Side-chain replacements in a minibinder against a Schlafen AlbA-2 domain

The target is a bacterial Schlafen AlbA-2 domain-containing protein, with the sequence: MLQESNRIEFKAELNDKLEKEIGAFLNNKEGGVLYIGVDDNGNPVGMPNIDSMQLKIADRIKNNILPSTLGLFDIVTEEIDKVSVVKILISSGLEKPYYIKKQVMSPNGCFTRVGTSSQPMSTARSDEFYRKQIHNTRIGTE

The starting binder is a 64-residue minibinder: SEERRRRLERSLRELQVSLPRASAVLARVIGAGLGNPDNDRFREARDAVKVVKIGMKKARQLLA

Folding the sequences together gives this model.
């Protein structure tokens, strides 16, 4: 019977907390293993569309966490009691700390600047003339 | 950069320390007669070694 630990996590299904849990393992000294398709009691419950889900998981880990996660995880299909589950092997990250890209972008006001008017990049383009001046000043400023 | 290289070298040294620890746990599980693929203790110990090796491989690639 599989058991959870500080290096092993179970999820019955893929959900929106994937990046948080992968990030936690990357920041952990020993890395870890995340199972998807295993319930809280360690019983395999399986996963629909397992090949499609592996690709989705890989894309989320690659694209939504910084610094780069490439080469720091491996995703395999494992059969437990004739039930196919996804196992993600995650190394301790090499350039800690790792953080979720979406959260950093959201708190920094990029979306606050964009989301209110739906044209923050359009508004920001008219301000690009002054961004050049600010950038040059910052090179020499304390 | 030099600072990035120092961080990568530190990370590799930590993994190099972790590898014998993980390998010793696996050896103890095998020595206790639990070294079969269906045993959860064996799977955990084997995966812990794999996890360390994944990081070491990547660290060596980045330092090369």
């Amino acid at each position: 019977m599989l058991q959870e630990s500080n290096r092993i996590e179970f999820k019955a299904e893929l959900n929106d907390k994937l990046e948080k849990e992968i990030g936690a393992f990357l920041n952990n000294k020993e890395g870890g293993v995340l199972y998807i398709g295993v319930d809280d009691n360690g019983n395999p419950v399986g996963m629909p569309n397992i090949d499609s889900m592996q690709l989705k998981i890989a894309d989320r880990i690659k694209n939504n966490i910084l610094p780069s996660t490439l080469g720091l995880f491996d995703i395999v299909t494992e059969e437990i009691d004739k039930v196919s589950v996804v196992k993600i092997l995650i190394s301790s990250g090499l350039e800690k700390p790792y953080y979720i890209k979406k959260q950093v972008m959201s708190p920094n006001g990029c979306f606050t600047r964009v989301g209110t008017s739906s044209q923050p990049m359009s508004t920001a383009r008219s301000d690009e003339f002054y961004r050049k001046q600010i950038h040059n000043t910052r090179i020499g400023t304390e | 950069s030099e600072e990035r290289r120092r961080r990568l070298e530190r990370s590799l040294r930590e993994l190099q320390v972790s590898l014998p620890r993980a390998s010793a746990v696996l050896a103890r599980v095998i020595g206790a007669g639990l070294g079969n693929p269906d045993n959860d203790r064996f799977r955990e110990a084997r995966d812990a070694v794999k996890v360390v090796k994944i990081g070491m491989k990547k660290a060596r690639q980045l330092l090369a």

All structures and binding effects described here are predicted by computation, and none is an experimental measurement.

The first mutant has arginine in place of Lys58, in the binder's second helix. The lysine hydrogen-bonds to the backbone of target Leu70 and lies against target Leu70, Gly71, Leu72 and Leu94. The mutant ranks far lower than the starting design, which remains the parent sequence, the best design so far and the basis for the next replacement. No reliable bound arrangement is predicted. Arginine keeps the positive charge and can also donate hydrogen bonds, so the contacts do not explain the drop.

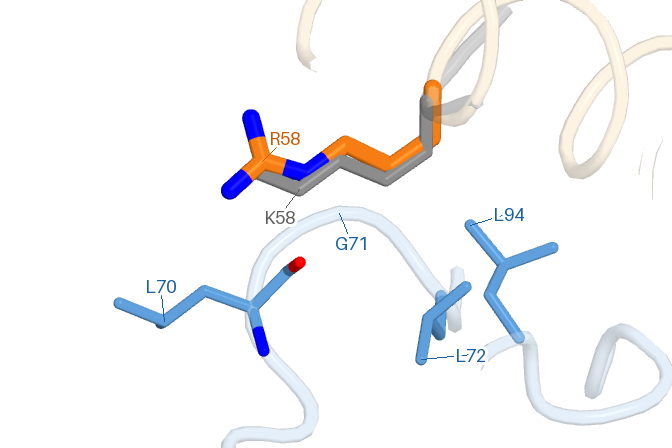
Arginine in place of binder Lys58, overlaid on the parent pose, with the old side chain gray, the new one orange, and target Leu70, Gly71, Leu72 and Leu94 blue. In every panel, a dashed line is a polar contact in that particular model; a bond that most other predictions lack is treated as absent in the text.

Leucine in place of Arg43, also in the binder's second helix, alters a residue that forms a salt bridge with target Glu78. This mutant underperforms the parent sequence by a wide margin in silico, and its position on the target is uncertain. Leucine cannot pair with a carboxylate, which suggests that this part of the target favors a positive partner.

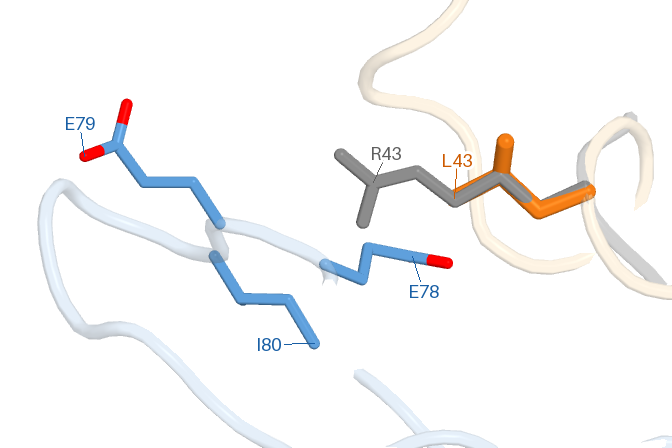
Leucine in place of binder Arg43, overlaid on the parent pose beside target Glu78, Glu79 and Ile80.

In the binder's first helix, Leu8 rests against target Leu94 and Glu95. With arginine in place of Leu8, the design ranks far lower. The arginine finds no lasting partner, despite the acidic residue at this site, and the binder moves. Binder Ser11 loses its hydrogen bond to the backbone of target Leu94, and binder Lys58 no longer lies against target Leu70. The nonpolar contact between the two leucines probably helps to seat the first helix.

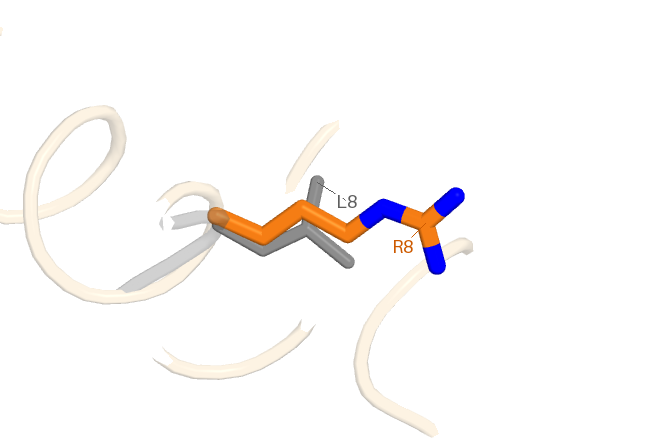
Arginine in place of binder Leu8, with the parent overlaid on the mutant pose.

The next mutant carries tyrosine in place of Val51, a second-helix residue of the binder that sits against target Gly31 and Leu89. It falls far below the parent sequence in the ranking and yields no dependable model of the complex. A plausible reading is that the helix approaches the target too closely here to accommodate an aromatic ring.

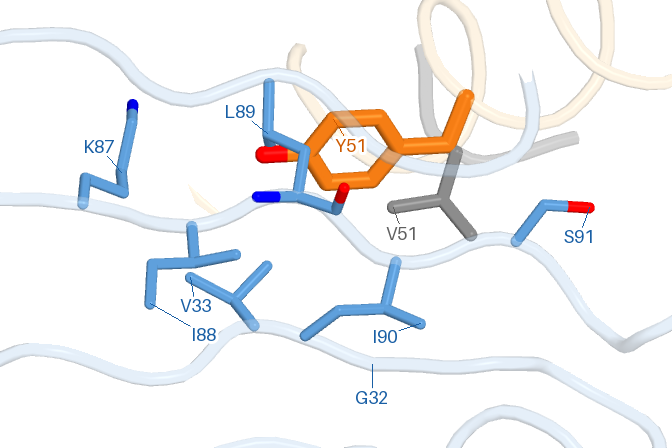
Tyrosine in place of binder Val51, overlaid on the parent pose near target Gly32, Val33 and Lys87 to Ser91.

Alanine in place of Pro20 changes a position in the binder's first helix that has no persistent contact with the target. The mutant outperforms the parent sequence in silico and becomes the new parent, so Ala20 is carried forward. The alanine does not engage the target either, and the benefit is presumably indirect. Proline lacks the backbone amide hydrogen used in helical hydrogen bonding, whereas alanine strongly favors a helix and may steady the fold that presents the interface residues.

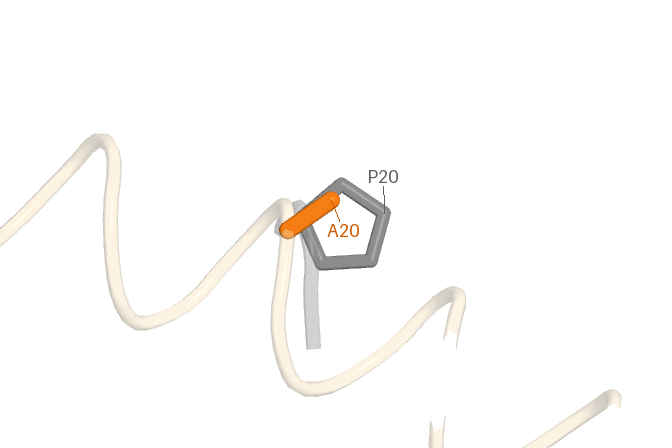
Alanine in place of Pro20 in the binder.

Arg41, in the binder's second helix, likewise has no regular partner on the target. Valine in place of Arg41 ranks far lower than the new parent sequence, and the binder cannot be placed with confidence. No lost contact accounts for this. The arginine may support the binder's own structure or charge balance in a way that a nonpolar residue cannot.

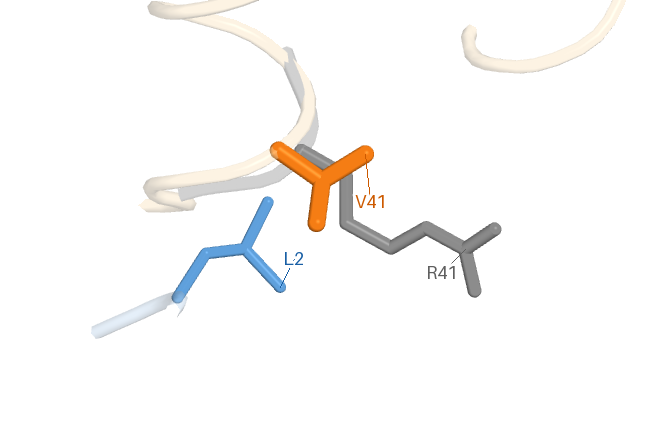
Valine in place of binder Arg41, overlaid on the parent pose near target Leu2.

Another mutant puts isoleucine in place of Arg4, near the beginning of the binder's first helix, where the arginine forms a salt bridge with target Glu95. It heavily underperforms in silico, with no well-defined binding mode. The likely cost is the charge pair, for which a hydrocarbon side chain offers no substitute.

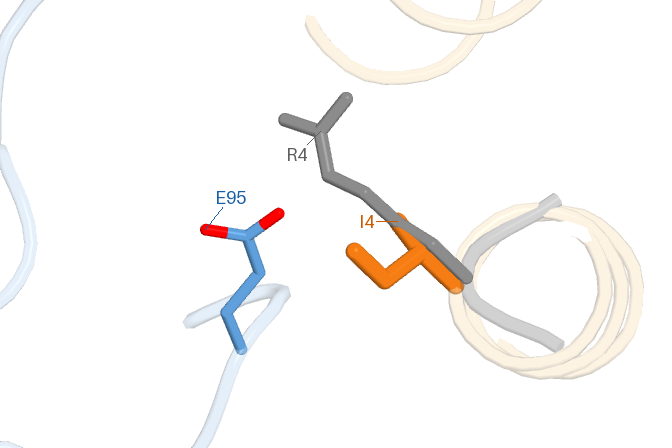
Isoleucine in place of binder Arg4, overlaid on the parent pose beside target Glu95.

Alanine in place of Arg4 trims the same binder side chain, the partner of target Glu95, to a methyl group. The result ranks far below the parent sequence. Ala4 keeps no hold on the target, the binder shifts, and its Lys58 loses the hydrogen bond to the backbone of target Leu70. Since alanine is small and well suited to a helix, the missing salt bridge is a likelier cause than crowding or helix distortion.

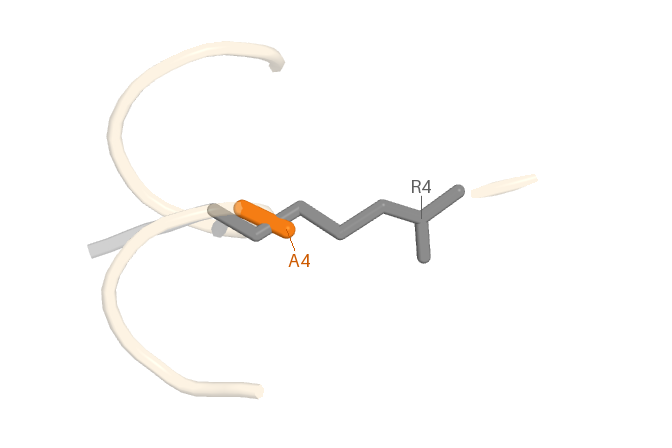
Alanine in place of binder Arg4, with the parent overlaid on the mutant pose.

Glycine in place of Lys58 removes a binder side chain that, in the current parent sequence, hydrogen-bonds to the backbone of target Leu70 and contacts target Gly71, Leu72 and Leu94. The mutant ranks about level with the parent and is not carried forward. Gly58 only grazes target Gly71 and Leu94, while binder Leu8 gains a contact with target Glu95. That gain may offset the loss, or the lysine may contribute less than its contacts suggest.

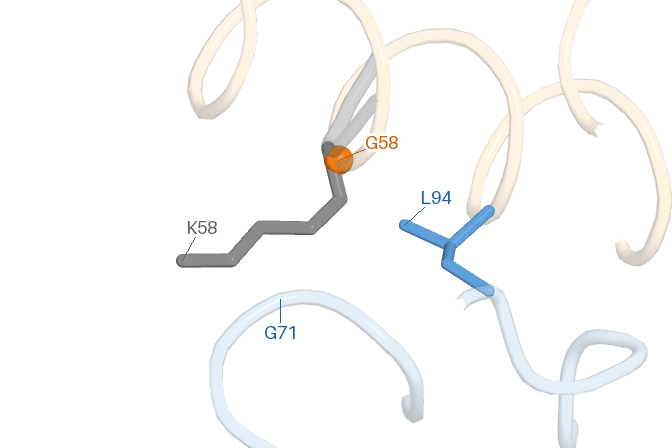
Glycine in place of binder Lys58 near target Gly71 and Leu94, with the parent overlaid on the mutant pose.

Leucine in place of Arg41 revisits a binder position without a stable target contact. This mutant ranks far lower, and its complex is poorly defined. Leucine suits a helix much better than valine does, so their shared outcome points toward the loss of arginine, or the added nonpolar surface, more than toward valine's branched shape.

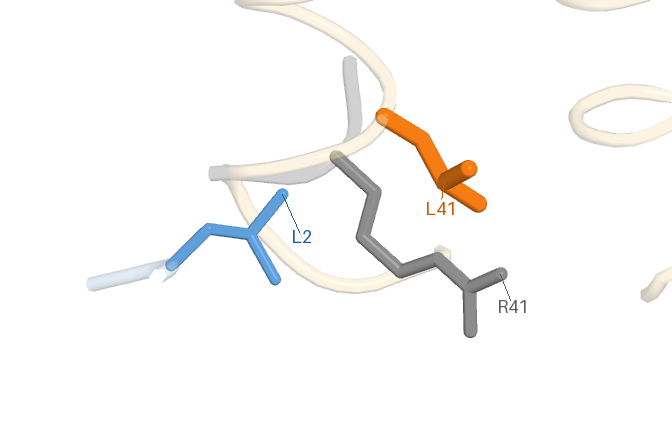
Leucine in place of binder Arg41, overlaid on the parent pose near target Leu2.

With leucine in place of Arg4, the binder offers target Glu95 a sizeable, helix-favoring hydrocarbon instead of its salt-bridge partner. In silico, the mutant greatly underperforms the parent sequence, and no trustworthy placement emerges. Isoleucine, alanine and leucine differ in size and shape but all lack a charge, which strengthens the inference that the ion pair matters.

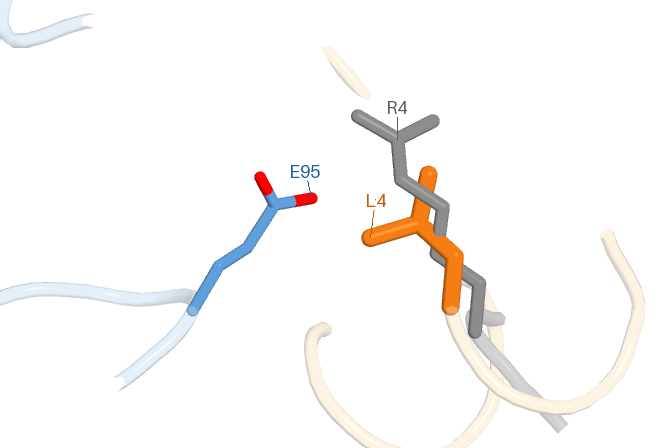
Leucine in place of binder Arg4, overlaid on the parent pose beside target Glu95.

Asp47, in the binder's second helix, lies against target Lys87 and Leu89 and forms a salt bridge with that lysine. Glutamine in place of Asp47 ranks far lower. The glutamine makes no sustained contact and the binder is displaced, breaking the hydrogen bond from its Lys58 to the backbone of target Leu70. Binder Arg46 also moves away from the like charge of target Lys87, but any relief from repulsion seems too small to make up for the lost salt bridge.

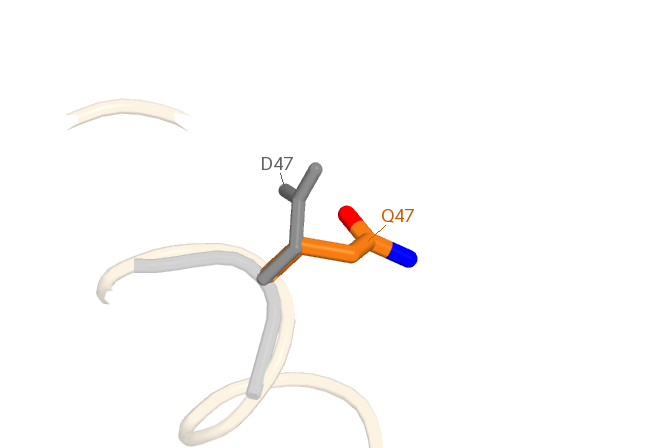
Glutamine in place of binder Asp47, with the parent overlaid on the mutant pose.

The next mutant has arginine in place of Lys58, now in the binder that carries Ala20. Here the lysine hydrogen-bonds to the backbone of target Leu70 and touches target Gly71, Leu72 and Leu94. The mutant ranks higher and becomes the parent sequence, with both Ala20 and Arg58 retained. Arg58 preserves those interactions and also rests against target Leu70, while binder Leu8 gains contact with target Glu95. The broad guanidinium group may cover this loop surface more fully than lysine does. The same replacement ranks far lower in the starting design, which differs only at position 20, so its effect appears to depend on the background, perhaps through a steadier first helix.

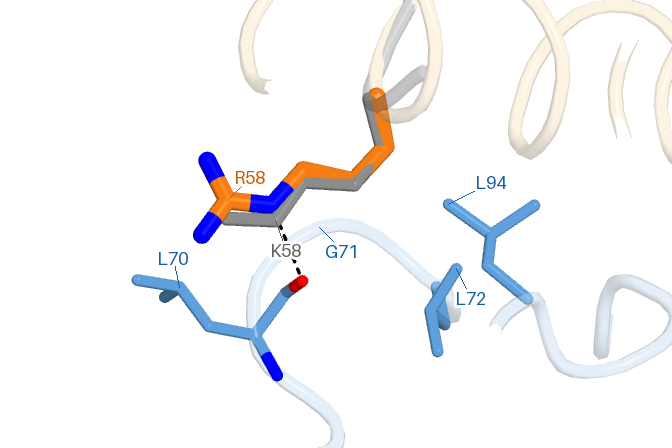
Arginine in place of binder Lys58, with target Leu70, Gly71, Leu72 and Leu94.

Glutamate in place of Arg43 reverses the charge of the binder residue paired with target Glu78. The mutant underperforms the updated parent sequence by a large margin in silico. Glu43 forms a salt bridge with target Lys87, but also sits near the negative charge of target Glu78. The binder shifts, so that its Lys50 leaves target Leu89 and its Asp47 is no longer close to target Glu78. Together with the leucine mutant, this suggests that position 43 needs a positive charge and that a different salt bridge does not compensate.

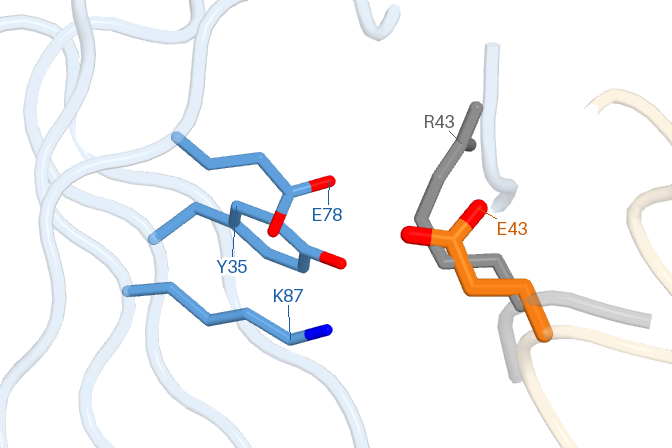
Glutamate in place of binder Arg43, with target Tyr35, Glu78 and Lys87.

Ala22 lies in the binder's first helix and has no consistent contact with the target. Threonine in place of Ala22 ranks far below the parent sequence, leaving the bound orientation unresolved. The interface contacts offer no explanation. Threonine branches close to the backbone and favors a helix less than alanine does, so it may disturb the binder's fold.

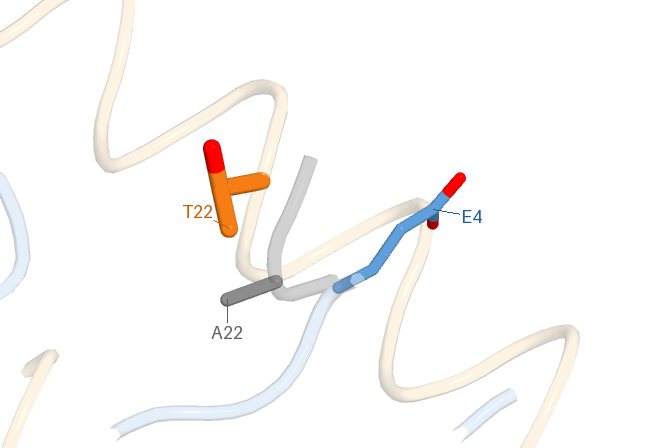
Threonine in place of binder Ala22, overlaid on the parent pose near target Glu4.

Farther along that binder helix, glycine in place of Ala27 removes a methyl group that makes no lasting target contact. The design ranks far lower. Gly27 does not engage the target either, yet the binder settles differently: its Ile54 loses contact with target Ser91, and its Asp47 moves away from target Glu78. The flexibility of glycine may loosen the first helix and thereby alter how the second is presented.

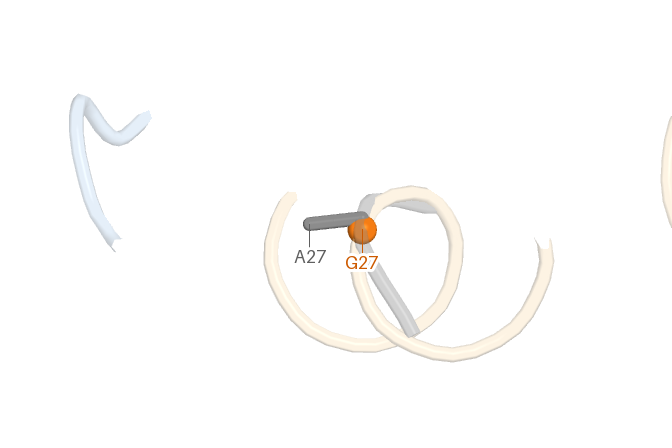
Glycine in place of binder Ala27, with the parent overlaid on the mutant pose.

Valine in place of Ile54 removes one carbon from a second-helix side chain of the binder that nestles against target Leu72, Leu89 and Ser91. This mutant strongly underperforms in silico and gives no convincing arrangement on the target. Both residues are nonpolar and branched, so the extra reach of isoleucine is probably needed to span the two target leucines.

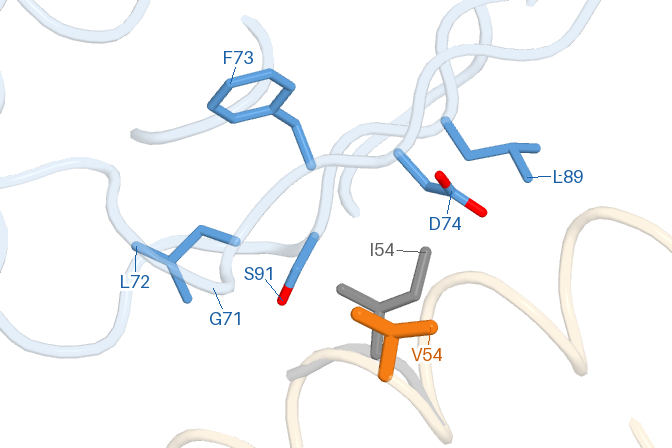
Valine in place of binder Ile54, overlaid on the parent pose near target Gly71 to Asp74, Leu89 and Ser91.

Leucine in place of Arg41 is then made in the binder carrying both Ala20 and Arg58, where Arg41 still lacks a steady partner on the target. It ranks far lower than the parent sequence, and the predicted complex is unreliable. The penalty thus holds in both backgrounds, consistent with a role for Arg41 that the interface contacts do not reveal.

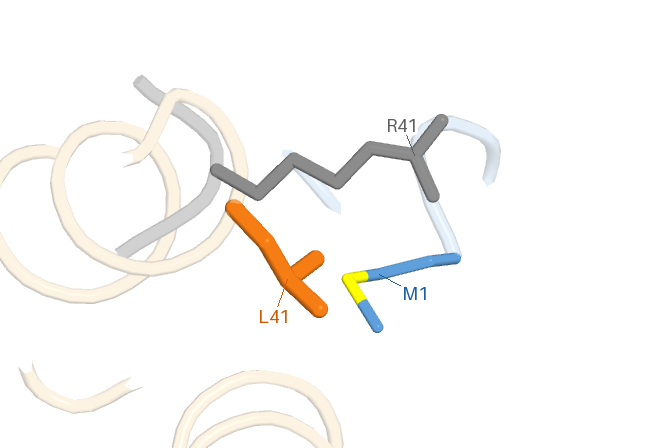
Leucine in place of binder Arg41, overlaid on the parent pose near target Met1.

Lys50, in the binder's second helix, leans on target Leu89. With leucine in place of Lys50, the ranking is essentially unchanged, and the parent sequence is kept. Leu50 touches the same target residue. The contact probably depends on hydrocarbon surface, which either leucine or the aliphatic part of lysine can supply.

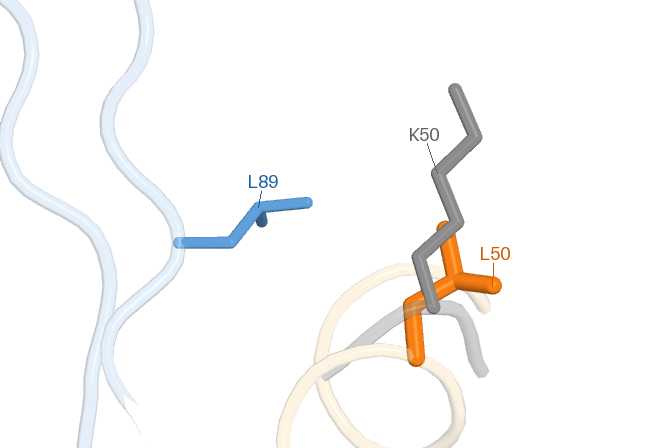
Leucine in place of binder Lys50, with target Leu89.

The best design overall has alanine in place of Pro20 and arginine in place of Lys58. It ranks far higher than the starting design, and its interface is predicted with confidence. Its sequence is: SEERRRRLERSLRELQVSLARASAVLARVIGAGLGNPDNDRFREARDAVKVVKIGMKRARQLLA

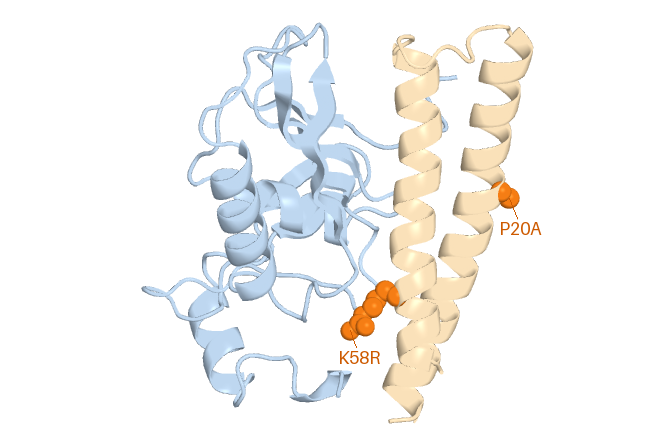
The whole final complex, with the target pale blue, the binder pale orange, and binder Ala20 and Arg58 as orange spheres.

The predictions favor a binder that combines closely fitted nonpolar contacts with complementary charges. Binder Val51 and Ile54 cover the surface around target Leu89, with Val51 also meeting target Gly31 and Ile54 reaching target Leu72 and Ser91. Binder Leu8, Ser11 and Ala59 gather around target Leu94, with the serine hydrogen-bonded to its backbone. The favored charges on the binder are arginine at position 4 for target Glu95, arginine at 43 for target Glu78, and aspartate at 47 for target Lys87. In the final model, binder Arg7 also pairs with target Glu95 and binder Glu44 touches target Ile8, although no mutant tests binder positions 7, 11, 44 or 59.

At binder position 58, arginine is preferred against the target loop from Leu70 to Leu72, but only alongside Ala20, while position 50 accepts either lysine or leucine. The predictions disfavor neutralizing binder positions 4, 43 or 47, reversing the charge at 43, and placing arginine at 8, a large ring at 51 or a shorter side chain at 54. Among binder residues that do not engage the target, they favor keeping Arg41 and using alanine at positions 20, 22 and 27 over proline, threonine and glycine respectively, probably because the interface depends on well-formed helices behind it.